# Fitting an antibody to a bacterial acyl-CoA hydrolase

A histidine sits in a polar loop of this bacterial acyl-CoA hydrolase, flanked by an asparagine and a glutamine. Just beyond it, a helix begins with two glycines and continues through hydrophobic residues to an aspartate. An antibody Fv is modelled across both features. All structures and binding effects described here come from computation rather than experiment.

The target: MQQELDSKTMQHHKLVLPEHMNHQGSLFGGYLLMWIDEVAYMTANLHFPGHRFVTIALDNVEFKHRIECGEIICFLALLEKQGNTSLTYRISVTGTREQSDKLLFETRVSFVSVDDKGKKVLLKI

The starting antibody: VH: EVKLEESGGGLVQAGGSMKLSCVASGFTFSDAWMNWVRQSPEKGLEWVAEIGDASKDYATHYAESVKGRFSISRDDSRSTVYLQMNNLRAEDTGIYYCTRTEEGLFPVMAYWGQGTSVTVSS VL: DIVLTQSPASLAVSPGQRATISCRPSESYPFEKYAELNWFQQKPGQPPKLLIYAAFLRASGVPARFTGSGSGTDFSLNIHPMEEDDIAMYFCQQPHKGIYTFGGGTKLEIK

Backbone model:
């Protein structure tokens, strides 16, 4: 199970563009959180295909680092907890190129598997 | 603990000048973006001026209502931001707050001083 | 420049009920789940206090009964259940292109 999930886990990259800037001229955290949700959602669907996932939580973490226009940042989503109907992913955001391996941001995204009516559904192996 | 302490307010005649100061502590002042925001019963909260850090070449921005009359400056060695107000008008009357905008992904005005009162008499 | 239109200007709500305050920026930011829109509370004799940032995110120490929602040109601050301690002025704010704009404010009172 864990070894198979790791083989389906991919790094995702985003180029930070001028349109993503906050009023101070660095990456607005709203875009970062949106990308984290996307990466976590895609990873959950690759790990557990055939499920409808709904985001139920995103942990707040202190936002100390600026991320500048023109930076390429890397996202990795790792399954941290698996319940009967829920998943929790740890998403790390790291720098690339000259800032390779620098942890810029980390959070957790939790999902629940639901049917077409929003009722919780057991996860398939 | 972040602290912002404004001073220099008071009574001034229209056409006069006044300089406000805000002394900061509890954070790395040289990295912070600093603002002045004023408040009056007639206009509510009104942003006045902003000064950025060294990474943005200490860029300044002003509200149109004060442009050319007010000047924001900073002294990083004293952890102090200033607002020089010239050619004051009755509509400049209000409480002047110093605010620190947080650095990073969500640069919000999270920290405010208690304000200093400015009254411009005719 | 952006104009932020708040409504209503004044609102009276019974304790335990829901208070909803609207903020409408003059310019749209479509496709953003987390827009640069902030909410402030100001009690009499105090400076403004940050409640909500990025439209949805609660500042540290802000109770869960305060929630932000909306996108584009239609944002709301919701307070449920309303408590007597919530009597204050409420302002939305949006930074944009080196300029900060505040809404005109909403006075929240006990009905």
């Amino acid at each position: 199970m864990q070894q198979e999930l790791d083989s389906k886990t991919m790094q995702h990259h985003k180029l930070v563009l001028p349109e993503h800037m906050n009023h101070q001229g660095s990456l607005f955290g709203g875009y970062l959180l949106m990308w984290i949700d996307e990466v976590a959602y895609m990873t959950a669907n690759l790990h557990f295909p055939g499920h409808r996932f709904v985001t139920i939580a995103l942990d707040n973490v202190e936002f100390k680092h600026r991320i500048e226009c023109g930076e390429i940042i890397c996202f990795l989503a790792l399954l941290e907890k698996q319940g009967n109907t829920s998943l929790t992913y740890r998403i790390s955001v790291t720098g690339t190129r000259e800032q390779s391996d620098k942890l810029l941001f980390e959070t957790r995204v939790s999902f629940v598997s639901v049917d077409d009516k929003g009722k919780k559904v057991l996860l398939k192996i | 603990e972040v602290k912002l302490e404004e001073s220099g307010g008071g009574l001034v005649q229209a056409g006069g000048s006044m300089k406000l100061s805000c002394v900061a502590s509890g954070f790395t002042f040289s990295d912070a973006w600093m603002n002045w925001v004023r408040q009056s019963p007639e206009k509510g909260l009104e942003w006045v001026a902003e000064i950025g850090d060294a990474s943005k070449d200490y860029a300044t921005h002003y509200a149109e209502s004060v442009k050319g009359r007010f000047s924001i400056s900073r002294d990083d060695s004293r952890s102090t931001v200033y607002l020089q107000m010239n050619n004051l008008r009755a509509e400049d009357t209000g409480i002047y707050y110093c605010t620190r905008t947080e650095e990073g992904l969500f640069p919000v005005m999270a920290y405010w001083g208690q304000g200093t009162s400015v009254t411009v008499s005719s | 420049d952006i104009v932020l239109t708040q409504s209503p200007a004044s609102l009276a709500v019974s304790p335990g009920q829901r208070a909803t305050i609207s903020c409408r920026p003059s310019e749209s930011y479509p496709f953003e789940k987390y827009a640069e829109l902030n909410w402030f509370q100001q009690k009499p004799g105090q400076p403004p206090k940050l409640l909500i940032y990025a439209a949805f995110l609660r500042a540290s120490g802000v109770p869960a009964r305060f929630t932000g929602s909306g996108s584009g040109t239609d944002f709301s601050l919701n307070i449920h259940p309303m408590e007597e301690d919530d009597i204050a002025m409420y302002f939305c704010q949006q930074p944009h292109k080196g300029i900060y704009t505040f809404g005109g404010g909403t006075k929240l009172e006990i009905k």

Antibody residues carry HC for the heavy chain or LC for the light chain, and are numbered sequentially along each. Residues without a prefix belong to the target. Each step alters the working design, meaning the best so far, and is judged against it.

## Around the histidine loop

What does LC P30R/P95Q do, given that LC P95 rests against the loop's histidine, H23, and LC P30 has no lasting contact? It brings a predicted gain, and both substitutions stay. LC Q95 hydrogen-bonds to H23, while LC R30 finds no stable partner. HC E102 gains a backbone hydrogen bond to Q24, and HC G104 gains them to Q24 and S26. A better polar fit may be the reason, though neither substitution can be credited alone.

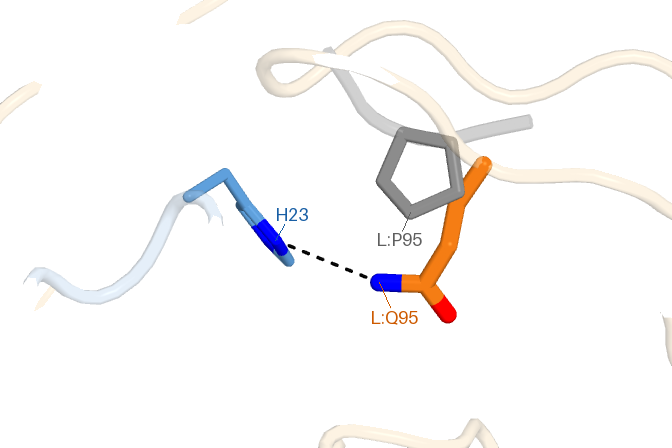
LC P95Q beside H23, with the old side chain gray, the new one orange and target residues blue. Here and below, any dashes link polar atoms that lie close in one sampled model; the discussion ignores those that don't recur across predictions.

HC W33 lies against H23 and Q24, while LC Y34 covers G30, L33 and M34 and hydrogen-bonds to D37. How does HC W33S with LC Y34L fare? Predicted affinity decreases sharply, and the pair is dropped. The model cannot place the antibody reliably, perhaps because two broad aromatic surfaces disappear together.

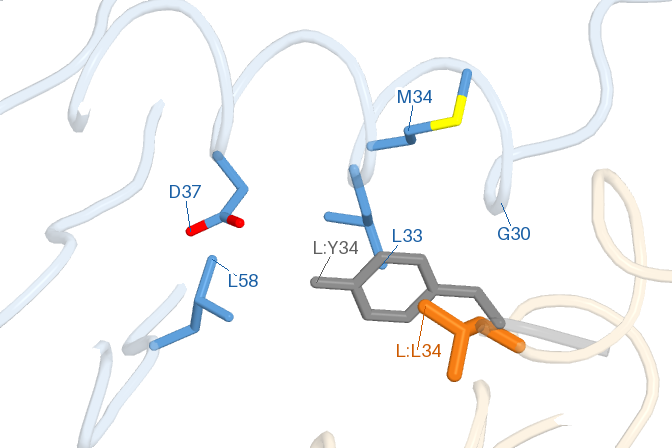
LC Y34L with G30, L33, M34 and D37.

What follows from HC E103D with LC Q95G, where the glutamate grazes Q24 and the glutamine bonds to H23? The prediction hardly moves, so the working design stands. HC D103 forms a salt bridge with R66, LC G95 only brushes H23, and two backbone hydrogen bonds to Q24 vanish. These changes may cancel out.

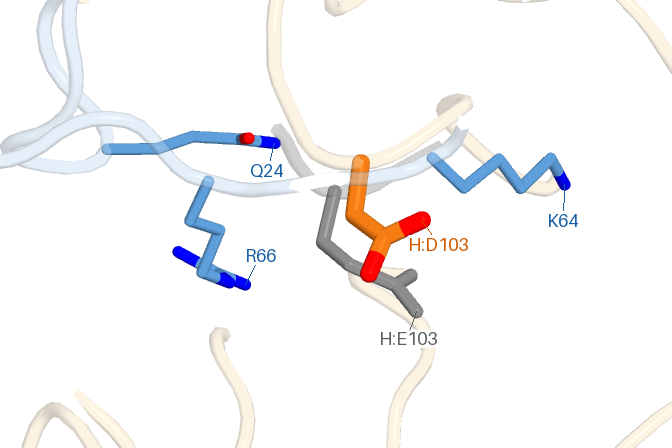
HC E103D with Q24, K64 and R66.

## The heavy chain's third loop and its neighbours

HC G104 makes backbone hydrogen bonds to N22, Q24 and S26, and HC L105 nestles among the target's L27, G29, L32 and F105. LC L57 skims L33 and N60, and LC S60 skims E62. What happens with HC G104Y/L105I and LC L57V/S60Q? The result is a large predicted loss, and none is kept. HC Y104 leans on R66 without the glycine's bonds, while HC I105 retains the backbone bond to G29 but loses L27. LC V57 meets L58 and V61, which LC Q60 also grazes. Possibly the loop needs glycine's flexibility at HC 104 to bring its backbone close.

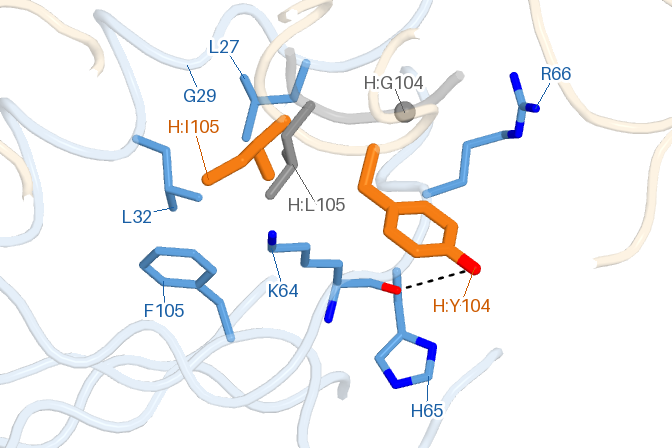
HC G104Y/L105I with the target's L27, G29, L32, R66 and F105.

How does the model respond to HC E102Y/E103Q, when HC E102 pairs with K64 and bonds to Q24, and HC E103 grazes Q24? Predicted affinity is about level, and the glutamates remain. HC Y102 preserves the backbone bond to Q24 and HC Q103 contacts R66. The K64 salt bridge goes, but one appears between HC K56 and E68, which may compensate.

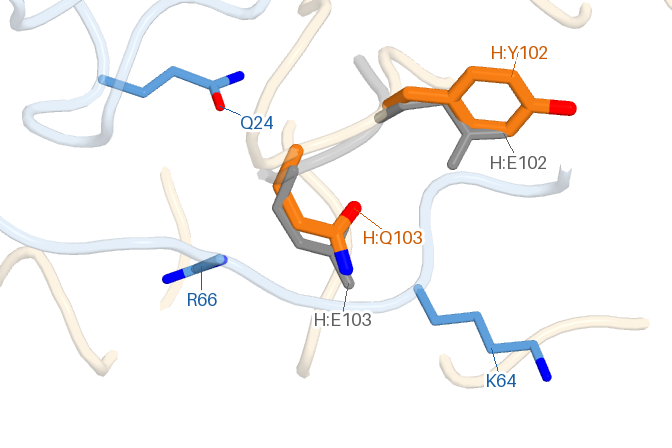
HC E102Y/E103Q with Q24, K64 and R66.

HC F106 sits against G29 and L33, and LC Y34 lies along the helix, bonded to D37. What if HC F106Y adds a hydroxyl while LC Y34F removes one? The modelled interaction gets much weaker, and both are discarded. HC Y106 shifts to F28 and F63, while LC F34 holds L33 and M34 but cannot bond to D37. Either change could loosen the hold on the helix.

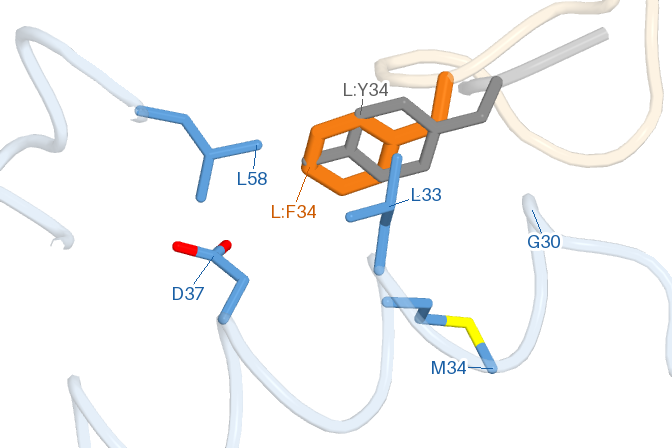
LC Y34F with G30, L33, M34 and D37.

And HC R100K/F106Y, which alters that same phenylalanine along with an arginine near the like-charged K64? This variant is far less likely to bind, by the model, and is set aside. HC K100 makes no lasting contact, and HC Y106 again trades G29 and L33 for F28 and F63. The repeat suggests that a hydroxyl fits poorly at the start of the helix.

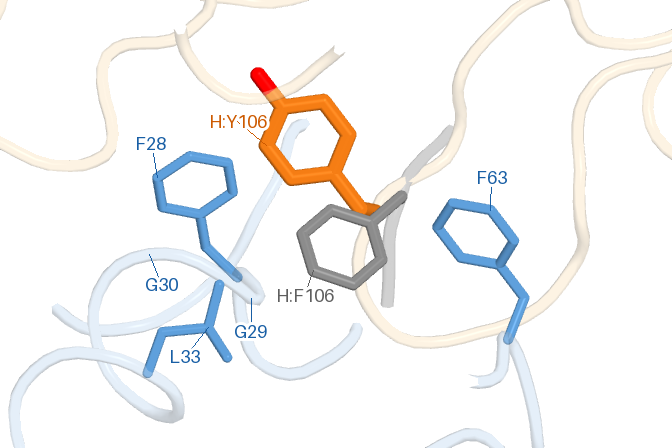
HC F106Y with F28, G29, L33 and F63.

## The light chain's first loop and its neighbours

LC Y29 has no stable partner, and LC F31 only brushes M34. What comes of LC Y29L/F31G? Predicted affinity increases, and both join the working design. LC L29 stays out of contact and LC G31 merely grazes F28 and M34. Between them, however, LC R30 now lies on F28 and hydrogen-bonds to the backbone of E19 and M21. Smaller neighbours plausibly let the arginine reach the target.

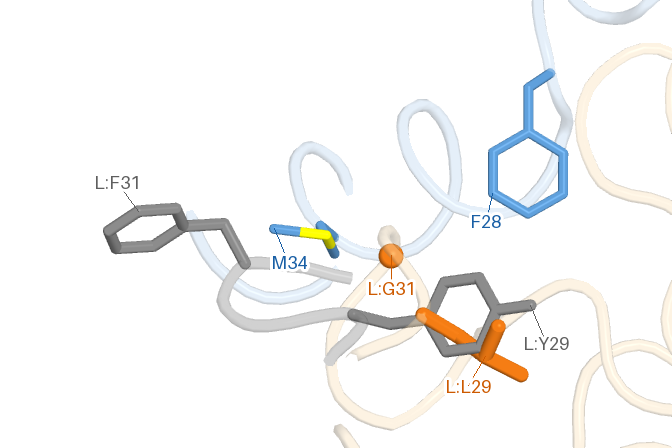
LC Y29L/F31G near F28 and M34, with the old binder laid onto the new pose.

Where does HC W33Q with LC E36L lead, replacing residues that rest on Q24 and F28 respectively? It leads to a large predicted loss and goes no further. With no dependable pose, contacts cannot explain the result, though this is the second steep drop involving the tryptophan.

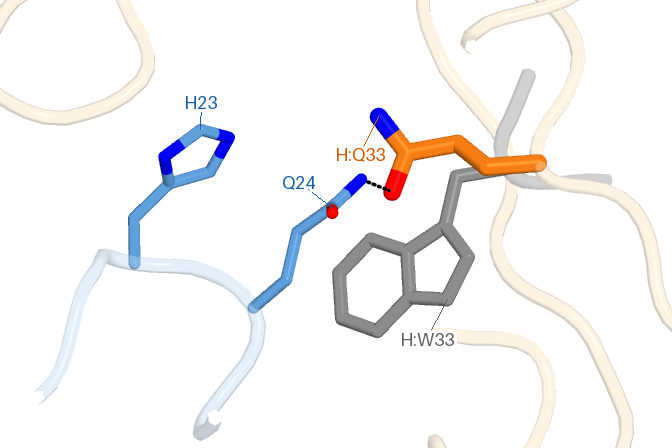
HC W33Q with H23 and Q24.

HC F106 now touches G29, L33 and F63. LC R30 reaches E19, M21, F28 and Y31, LC E32 meets M34, and LC Y34 still bonds to D37. What about HC F106V with LC R30Y/E32R/Y34F? Predicted affinity falls steeply, leaving the working design unchanged. No convincing arrangement emerges. Removing a ring and several hydrogen-bonding groups at once may be too much.

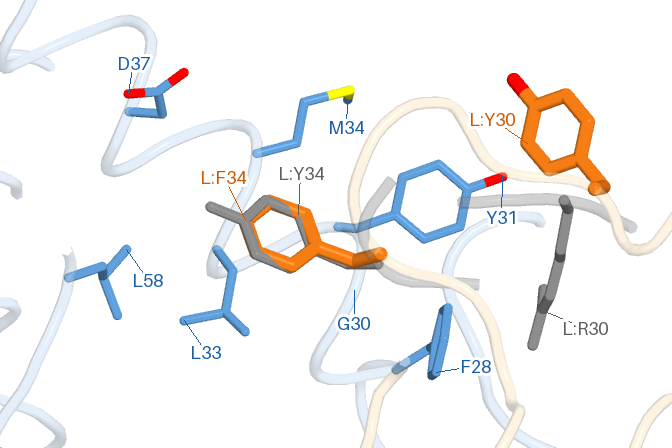
LC R30Y/Y34F with F28, Y31, M34 and D37.

What is the effect of HC E103L/F106Y with LC E32V/Y53E, where the old residues respectively skim Q24 and R66, cover the helix start, touch M34 and lean on F63? The model finds binding much less likely, so all four are dropped. The pose is uncertain. The recurring HC F106Y is one suspect, and a new charge near hydrophobic F63 is another.

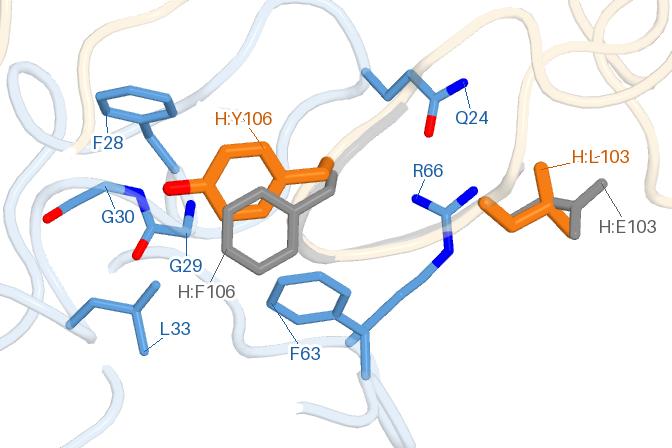
HC E103L/F106Y with Q24, G29, L33, F63 and R66.

HC E50 hydrogen-bonds to H23, LC R30 bonds to E19 and M21, LC G31 grazes F28 and M34, and LC K33 forms a salt bridge with D37. How does HC E50T with LC R30W/G31I/K33Y turn out? The predicted loss is large, and the set is not kept. The model settles on no clear placement, possibly because polar partners disappear while the light-chain loop grows bulkier.

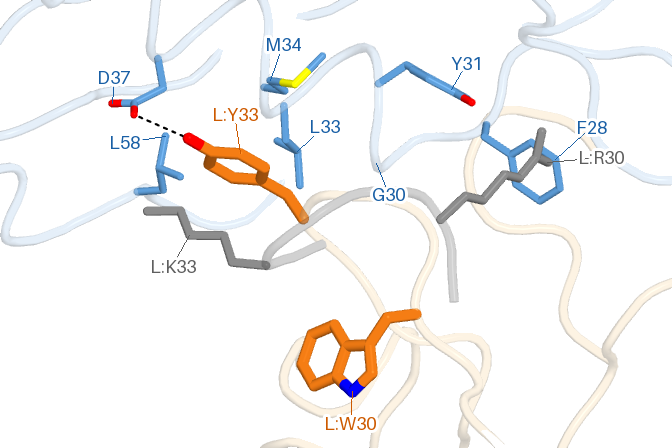
LC R30W/K33Y with F28, Y31, M34 and D37.

## Where the target's loop meets its helix

HC L105 contacts the target's L27, G29, L32, F63 and F105, and HC E103 skims Q24 and R66. LC E36 rests on F28, while LC F56 lacks a regular partner. What do HC E103S/L105G and LC E36N/F56I produce? The modelled interaction gets stronger, and all four are carried forward. HC G105 keeps the backbone bond to G29, HC S103 brushes Q24, LC N36 stays on F28 and LC I56 remains free. HC F106 adds F28 and G30, and LC Y34 adds L58, although hydrogen bonds from HC G104 to S26 and LC Y100 to H23 are lost. Removing the leucine may let the adjacent ring settle, but no substitution is isolated here.

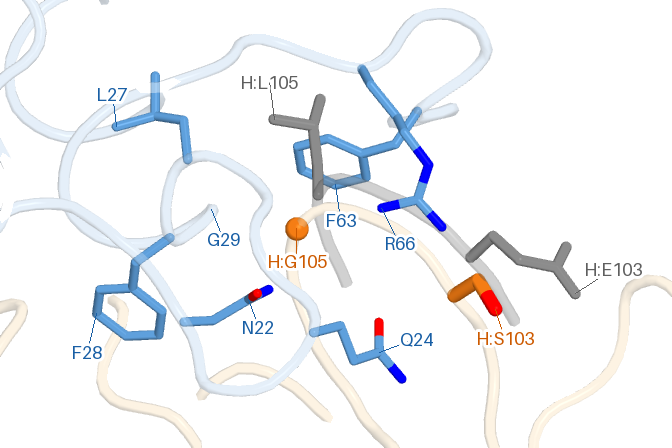
HC E103S/L105G with Q24, L27, G29, F63 and R66.

With HC F106 touching F28, G29, G30, L33 and F63, and LC G98 just reaching H23, what does HC F106K with LC G98Q do? Predicted affinity decreases greatly, and neither stays. HC K106 retains only F63, while LC Q98 still just reaches H23. A charged, flexible chain is probably a poor replacement for a ring on this nonpolar patch.

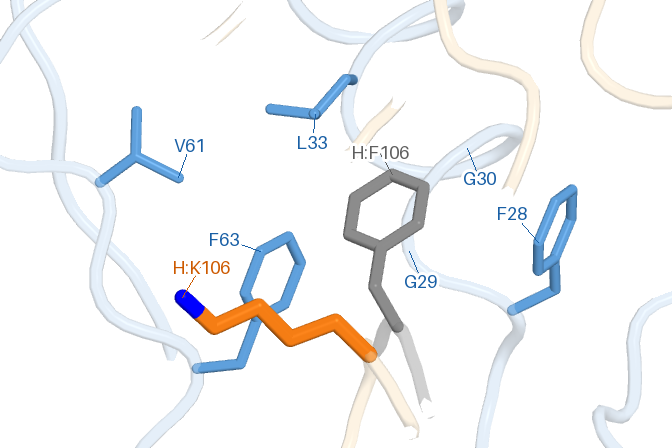
HC F106K with F28, G29, G30, L33 and F63.

## What the target wants

The best design carries HC E103S/L105G and LC Y29L/P30R/F31G/E36N/F56I/P95Q, a large predicted gain over the start.

Its sequence: VH: EVKLEESGGGLVQAGGSMKLSCVASGFTFSDAWMNWVRQSPEKGLEWVAEIGDASKDYATHYAESVKGRFSISRDDSRSTVYLQMNNLRAEDTGIYYCTRTESGGFPVMAYWGQGTSVTVSS VL: DIVLTQSPASLAVSPGQRATISCRPSESLRGEKYANLNWFQQKPGQPPKLLIYAAILRASGVPARFTGSGSGTDFSLNIHPMEEDDIAMYFCQQQHKGIYTFGGGTKLEIK

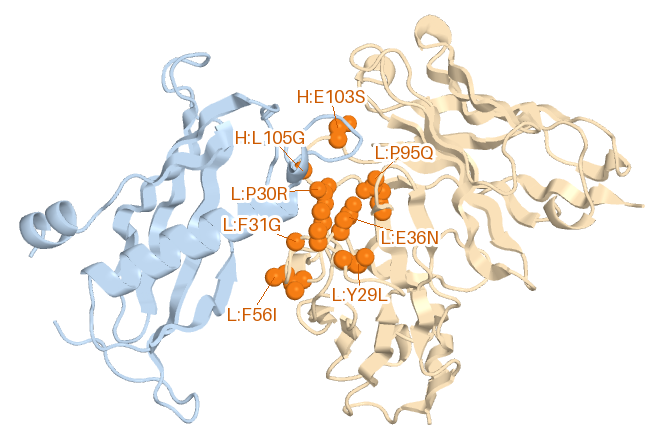
The final complex, with the target pale blue, the binder pale orange and side chains that differ from the start as orange spheres.

Along the helix, the predictions favor two aromatic residues: phenylalanine at HC 106 over G29 and G30, and tyrosine at LC 34 with its hydroxyl reaching D37. LC K33 supplies a matching positive charge for that aspartate. An arginine at LC 30, with leucine and glycine beside it, reaches the backbone of E19 and M21.

At the histidine loop, the favored design offers hydrogen-bonding side chains at HC E50 and LC Q95, and packing from HC W33 and HC P107. Glycines at HC 104 and HC 105 bond through their backbones, and the latter position appears not to need a hydrophobic side chain. HC 103 seems to tolerate several polar residues.

The predictions argue against replacing HC F106, even with tyrosine, against giving up HC W33 or LC Y34, and against adding bulk at HC G104 or LC G31. Each of these changes comes bundled with others, so the warnings are firmest where the predicted losses repeat, above all at HC F106.